The target was a MoaD/ThiS family protein from Chloroflexota bacterium.

Target sequence: MSVKVKLHPYLRKFAGGESVVEVSGHTVAECLGDLEAKFPGMKQQLLDEQGKLRSFYDICVNLQSSQTDPLSEPVKDGDELLIITVIAGG

Starting minibinder: RRLRAVDFRGLSREEIERTVRELIEVIRARPKEVKNEAVRRALDKLESALKNGDDKEVIRYYYIFYNYLFQ

Here is the predicted structure of the unmutated complex.
Amino acid sequence: MSVKVKLHPYLRKFAGGESVVEVSGHTVAECLGDLEAKFPGMKQQLLDEQGKLRSFYDICVNLQSSQTDPLSEPVKDGDELLIITVIAGG
Amino acid sequence: RRLRAVDFRGLSREEIERTVRELIEVIRARPKEVKNEAVRRALDKLESALKNGDDKEVIRYYYIFYNYLFQ
Repeated sequence: MSVKVKLHPYLRKFAGGESVVEVSGHTVAECLGDLEAKFPGMKQQLLDEQGKLRSFYDICVNLQSSQTDPLSEPVKDGDELLIITVIAGG
Repeated sequence: RRLRAVDFRGLSREEIERTVRELIEVIRARPKEVKNEAVRRALDKLESALKNGDDKEVIRYYYIFYNYLFQ
């Protein structure tokens, strides 16, 4: 299973400078877990103390954004995740 | 190459639409992007949001595309 995660430039230093990381998972949360296993410390950058995605980040699956819970979004083999920053709330 | 997202607060609806349509033209000028189904689907949502006056959805998809193309 191969899912590509495209990292925002700010996050690339926590992934050894890589801009795209291949992970496995059937939800965004599982993909972030695999990302953390490969690059310890990444979840601390993305998630708050309650385990929720920090409000200035969003995670898109194939350029679609979830308005409710990005972490629970389903992910299929070959999907692409894009981690972005948002300036205004929404 | 722009390095930060546009701050849409305080902009009129016409200014928002102008800014967003400029980005749409950038995307449509890239043949590989136009052929990408995920891009086409996201563009459809952006265009619908513009037509419906849904400024929050317009801004959401603007940032998605901005990060996708320029980050």

All structures here were predicted, and each effect came from comparing those predictions, not from measurement.

## Step 1: Gln71 to Ala

Gln71, at the binder's C-terminus, rested against target Pro9. With Ala in its place, predicted affinity fell, so the starting design remained the parent. Ala71 still reached Pro9, but a methyl group probably covered less of the proline ring than the longer side chain had.

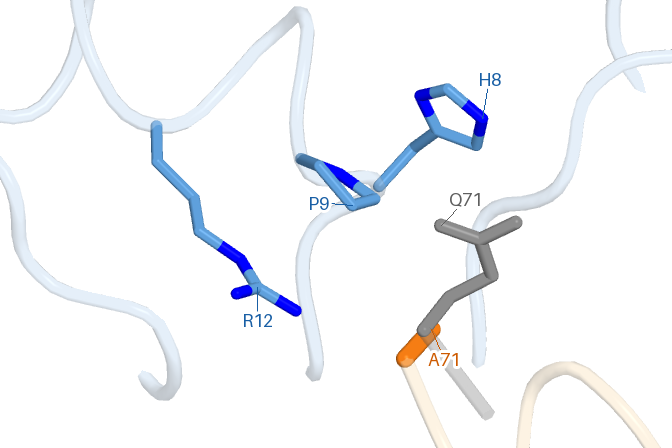
Gln71 to Ala near target His8, Pro9 and Arg12, with the old side chain gray, the new one orange and target residues blue. Dashes in these pictures mark polar contacts in a single prediction; the discussion ignores those that don't recur across predictions.

## Step 2: Tyr63 to Lys

Tyr63, on the binder's fourth helix, only grazed target Ile84 and Ile87. Swapping it for Lys left predicted binding about the same, and the parent stood. Lys63 hydrogen-bonded to the backbone of target Ile87 and lay against Gly90. Such contacts with the target's tail, which is probably flexible, may have been worth little.

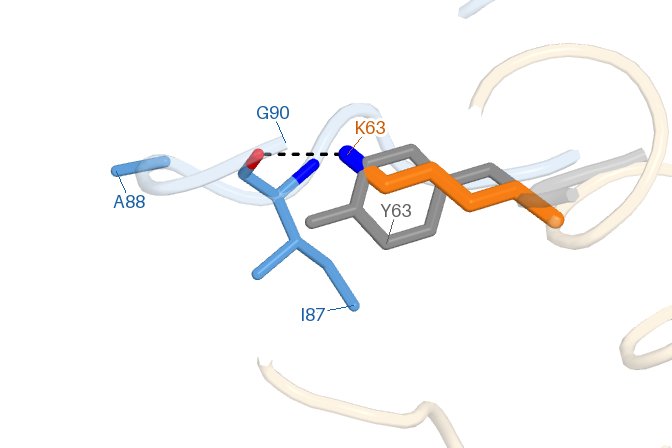
Tyr63 to Lys beside target Ile87, Ala88 and Gly90.

## Step 3: Tyr68 to Ala

Near the end of the same helix, binder Tyr68 packed against target Leu63 and hydrogen-bonded through its own backbone to target Lys6. The Ala variant was predicted to come out far behind the parent and was dropped. It had no reliable bound arrangement. Ala has the same backbone groups, so the missing side chain was the likelier cause.

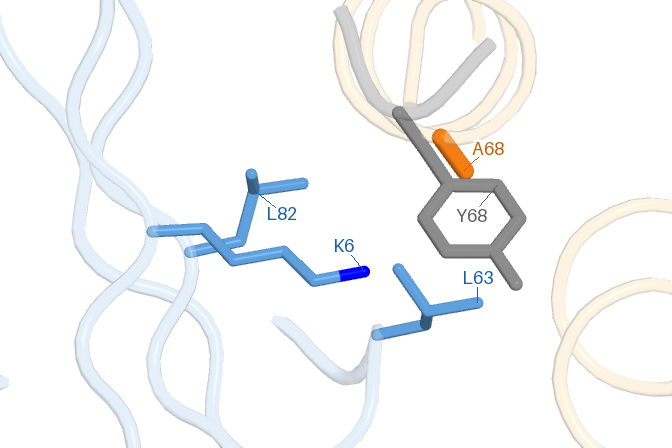
Tyr68 to Ala with target Lys6, Leu63 and Leu82.

## Step 4: Tyr68 to Leu

Leu next replaced binder Tyr68, the neighbor of target Lys6 and Leu63. This swap seemed to diminish predicted affinity sharply and was not kept. Again the binder could not be placed with confidence, suggesting that hydrophobicity alone did not replace tyrosine.

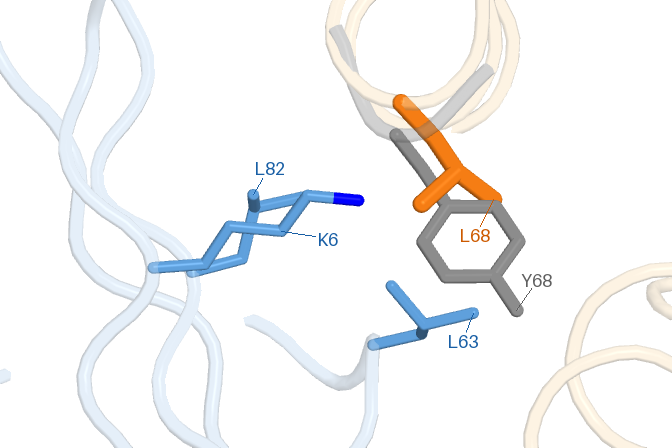
Tyr68 to Leu with target Lys6, Leu63 and Leu82.

## Step 5: Ala38 to Gln, Arg60 to Phe, Tyr68 to Lys

Ala38, on the binder's third helix, touched target Asn62. Binder Arg60 hydrogen-bonded to target Ser65 and leaned on target Gln67, while Tyr68 lay against target Leu63. In the variant with Gln38, Phe60 and Lys68, the modelled interaction was greatly weakened, and the parent stayed. No dependable complex emerged. Losing Tyr68 could have sufficed, so the other swaps could not be judged.

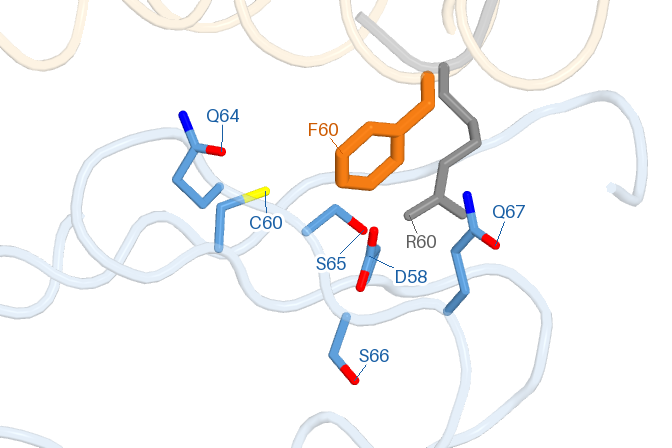
Arg60 to Phe, laid onto the earlier design's pose, with target Asp58, Cys60, Gln64, Ser65, Ser66 and Gln67.

## Step 6: Tyr61 to Leu, Ile64 to Met, Tyr68 to Glu

All three swaps fell on the binder's fourth helix. Tyr61 hydrogen-bonded to target Gln64, Ile64 sat against target Cys60 and Leu63, and Tyr68 shared that leucine. The variant showed much reduced predicted binding and was set aside. Its placement was uncertain. Leu cannot make a side-chain hydrogen bond, and Glu would bring charge to a nonpolar contact, but the effects were inseparable.

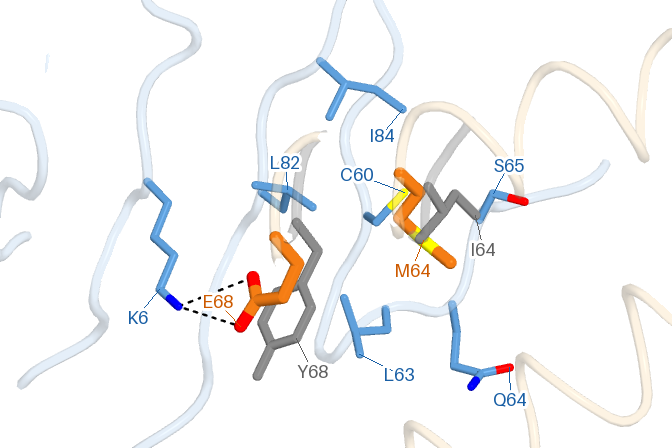
Ile64 to Met and Tyr68 to Glu among target Lys6, Cys60, Leu63, Gln64, Ser65, Leu82 and Ile84.

## Step 7: Tyr68 to Ile

Binder Tyr68, still contacting target Lys6 and Leu63, was swapped for Ile. With this residue, computed affinity fell steeply, and the parent was retained. No convincing docking was found. Ile branches close to the backbone and lacks a broad ring, so it probably could not reproduce tyrosine's fit.

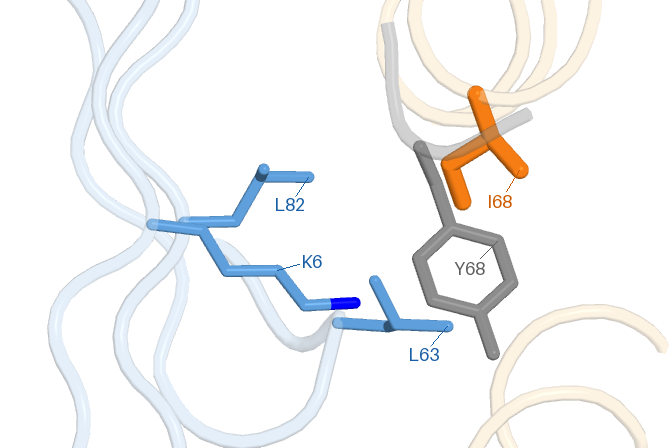
Tyr68 to Ile with target Lys6, Leu63 and Leu82.

## Step 8: Phe65 to Tyr

Phe65, on the binder's fourth helix, only brushed target Leu63. Changing it to Tyr greatly weakened predicted binding, and the swap was discarded. Tyr65 brushed Leu63 just as lightly, so the contacts did not explain the loss. The added hydroxyl may have disturbed the binder's own packing.

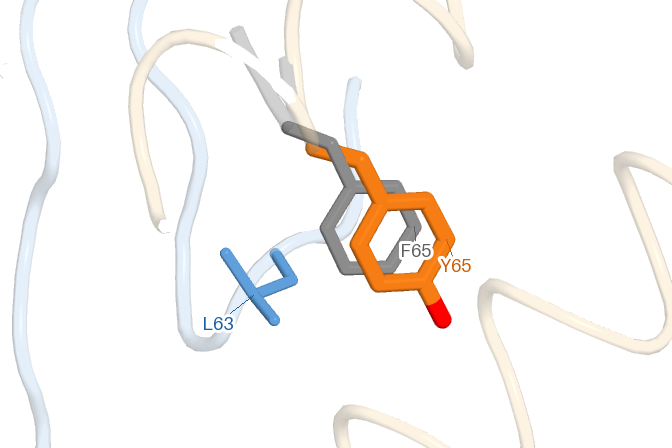
Phe65 to Tyr beside target Leu63.

## Step 9: Asn67 to Gln

Binder Asn67, also on the fourth helix, packed against Ile84 on a target strand. The Gln variant came out ahead in the prediction and became the parent. Gln67 kept the Ile84 contact and hydrogen-bonded to both the backbone and the side chain of target Thr85. The extra methylene probably brought the amide within reach of that residue. Elsewhere, binder Ala42 met target Leu63, and binder Glu57 lost its hydrogen bond to the target's own Gln67.

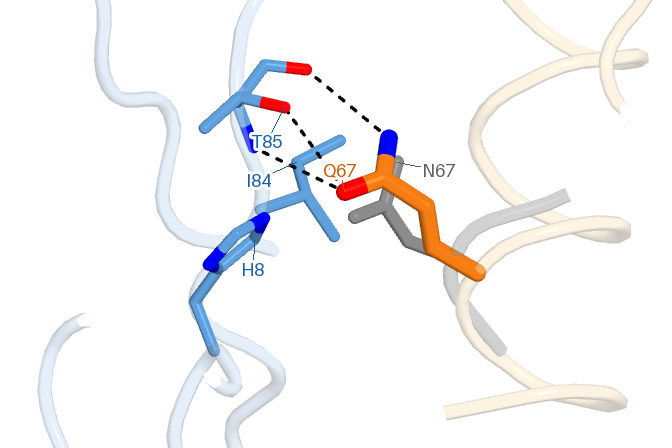
Asn67 to Gln with target His8, Ile84 and Thr85.

## Step 10: Tyr63 to Arg

In this parent, binder Tyr63 lay against target Ile87. Swapping it for Arg seemed to leave predicted affinity intact, and the parent was unchanged. Arg63 only skimmed target Val86 and Gly90. As with Lys, the result suggested that the ring contributed little here.

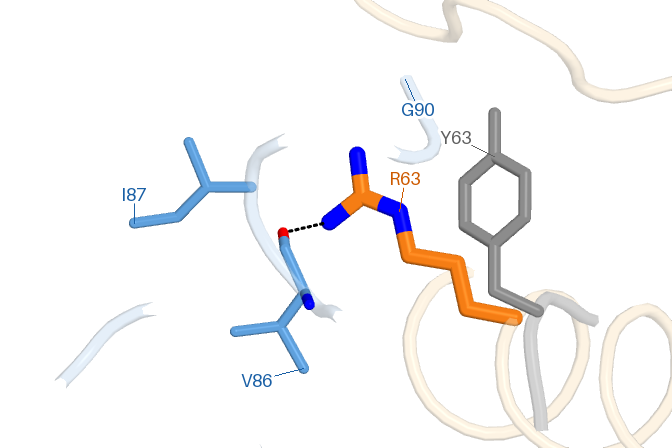
Tyr63 to Arg near target Val86, Ile87 and Gly90.

## Step 11: Ala38 to Val, Val39 to Ile, Tyr68 to Phe

Binder Ala38 touched target Asn62, its neighbor Val39 grazed target Leu63, and Tyr68 contacted target Lys6 and Leu63. In the triple variant, the predicted interaction was much weakened, and none of the swaps was kept.

Phe68 preserved tyrosine's contacts, Val38 added Leu63, and Ile39 still only grazed it. Binder Gln67 gained a hydrogen bond to target His8 and Glu57 regained its bond to target Gln67, while binder Lys45 stopped packing on target Gln64 and Arg60 shifted its packing from target Gln67 to Ser65. These contacts did not explain so large a loss. Crowding on the third helix or the missing tyrosine hydroxyl could have contributed.

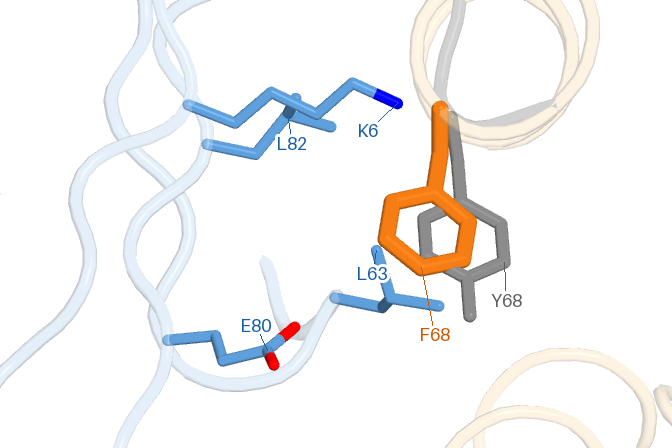
Tyr68 to Phe with target Lys6, Leu63, Glu80 and Leu82.

## Step 12: Lys45 to Ser, Tyr61 to His, Gln67 to Trp

Binder Lys45, on the third helix, and Tyr61 both hydrogen-bonded to target Gln64, while binder Gln67 engaged target Ile84 and Thr85. The variant showed far poorer computed binding and was dropped. It yielded no trustworthy complex. Ser and His may have been too short to reach Gln64, and Trp too bulky beside the strand, though no swap was isolated.

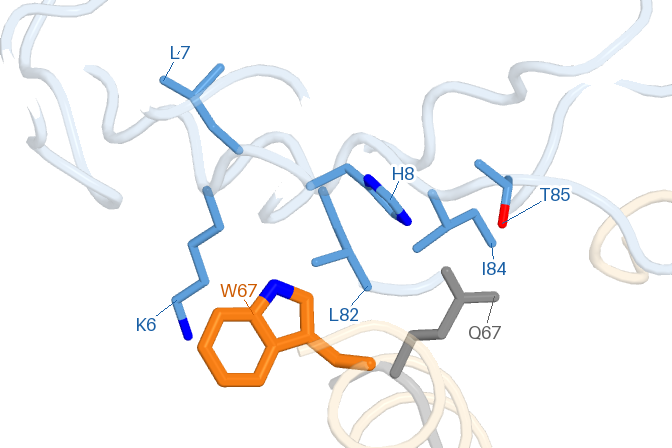
Gln67 to Trp among target Lys6, Leu7, His8, Leu82, Ile84 and Thr85.

## Step 13: Glu57 to Arg

Glu57, early in the binder's fourth helix, now made only slight contact with target Gln67. With Arg there, predicted affinity rose, and this variant became the parent.

Arg57 touched the target just as lightly, but its neighbors changed. Binder Arg60 left target Gln67, formed a salt bridge with target Asp58 and packed against Val86. Binder Tyr61 gained a hydrogen bond to the backbone of target Ser65, while Ala42 lost its contact with target Leu63. Removing a negative charge one helical turn from Arg60 may have freed that arginine to pair with the target.

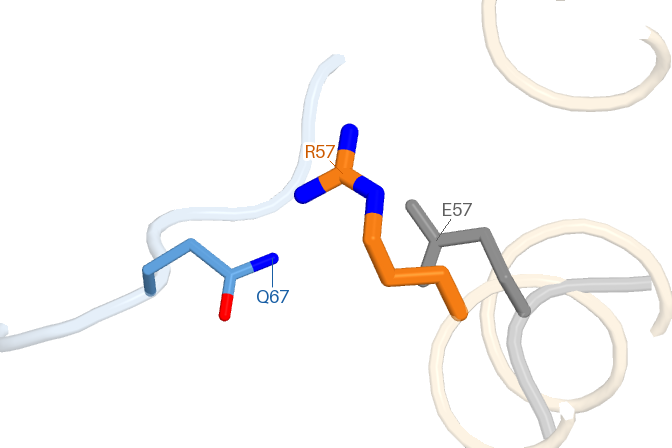
Glu57 to Arg beside target Gln67.

## Step 14: Lys56 to Ser, Gln67 to Thr, Tyr68 to Val

Binder Lys56 had no lasting target contact, Gln67 engaged target Ile84 and Thr85, and Tyr68 contacted target Lys6 and Leu63. Together the swaps weakened predicted binding, and the parent stayed.

Ser56 remained clear of the target. Thr67 packed on target Leu82 and Ile84 without bonding to Thr85, and Val68 kept Leu63 but lost the bond to Lys6. The lost hydrogen bonds plausibly outweighed new packing by binder Ala38, Arg57 and Tyr61. A complex was still modelled, so in this background Tyr68 was not essential for docking.

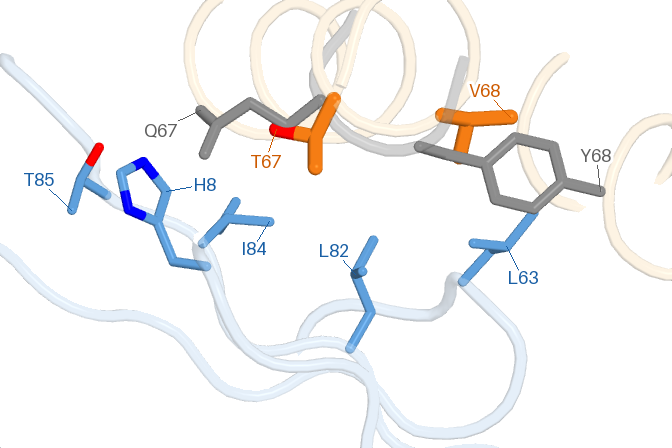
Gln67 to Thr and Tyr68 to Val with target His8, Leu63, Leu82, Ile84 and Thr85.

## Step 15: Ala38 to Asn

Binder Ala38 sat against Asn62 in a target loop. The Asn variant was predicted to fall behind the parent and was not carried forward. Asn38 kept that contact and added a hydrogen bond to Asn62, so the contacts alone did not explain the loss. The bond may not have repaid the cost of stripping water from the amide, and Asn also favors helices less than Ala does.

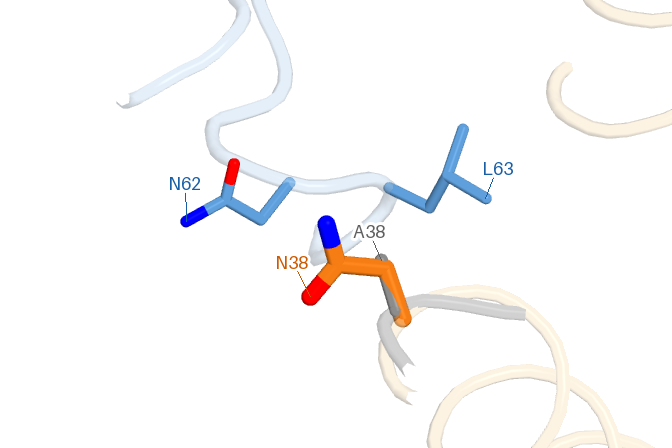
Ala38 to Asn beside target Asn62 and Leu63.

## Step 16: Arg1 to Asn, Tyr63 to Gln, Gln71 to Leu

Arg1, at the binder's N-terminus, had no stable target contact. Binder Tyr63 lay against target Ile87, and Gln71 against target Pro9. The combined swaps seemed to enhance predicted affinity, and all were carried forward.

Asn1 stayed off the target, Gln63 packed against target Val86, Leu71 kept the Pro9 contact, and binder Tyr61 added packing on target Ser65. A larger nonpolar side chain on the proline would fit the earlier loss with Ala71, but no swap could be credited alone.

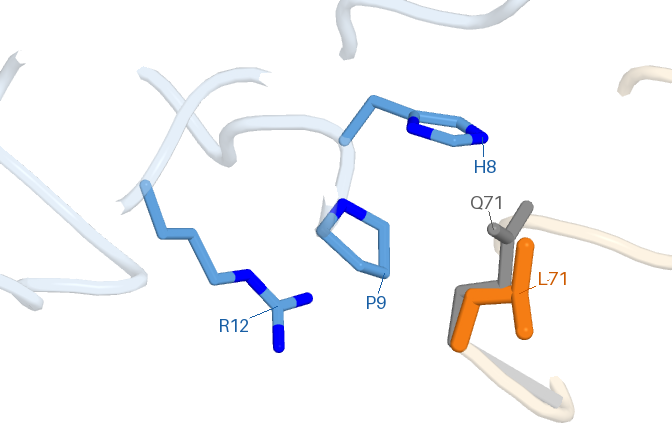
Gln71 to Leu near target His8, Pro9 and Arg12.

## What the target wants

The best design came from step 16 and carried Arg1 to Asn, Glu57 to Arg, Tyr63 to Gln, Asn67 to Gln and Gln71 to Leu. It had a confidently modelled interface and was predicted to bind far better than the start.

Final sequence: NRLRAVDFRGLSREEIERTVRELIEVIRARPKEVKNEAVRRALDKLESALKNGDDKRVIRYYQIFYQYLFL

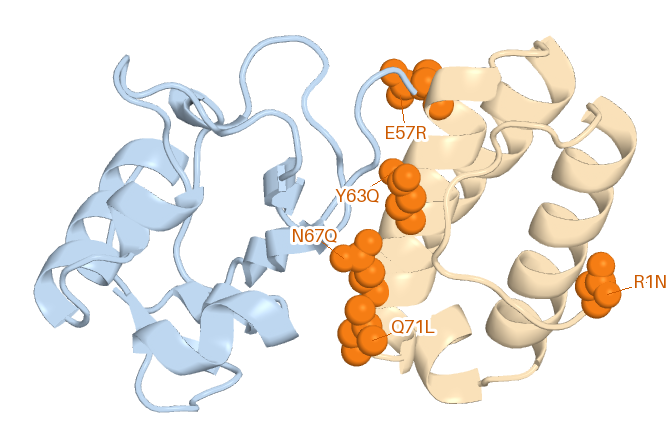
The whole final complex, with the target pale blue, the binder pale orange and side chains that differ from the start as orange spheres.

The predictions favored an interface carried by the binder's fourth helix. At its center, Ile64 covered target Cys60, Leu63 and Ile84, and Tyr68 packed on target Leu63 with its backbone bonded to target Lys6. Binder position 67 suited Gln, long enough to lie on target Ile84 and bond to the backbone of Thr85. Arg at binder position 57 was preferred to Glu, probably because it let Arg60 pair with target Asp58.

Around this center, binder Lys45 and Tyr61 supplied hydrogen bonds to target Gln64 and Ser65, respectively, although they, like Arg60 and Ile64, were never changed alone. Binder position 71 appeared to need more than a methyl group against target Pro9, with Leu in the best design, while position 63 tolerated varied long polar side chains.

The predictions argued against replacing Tyr68, adding a hydroxyl to Phe65 or enlarging Ala38, since every variant that did so fell behind. They also gave no reward for an extra hydrogen bond in itself, whether to target Asn62 or to the target's tail.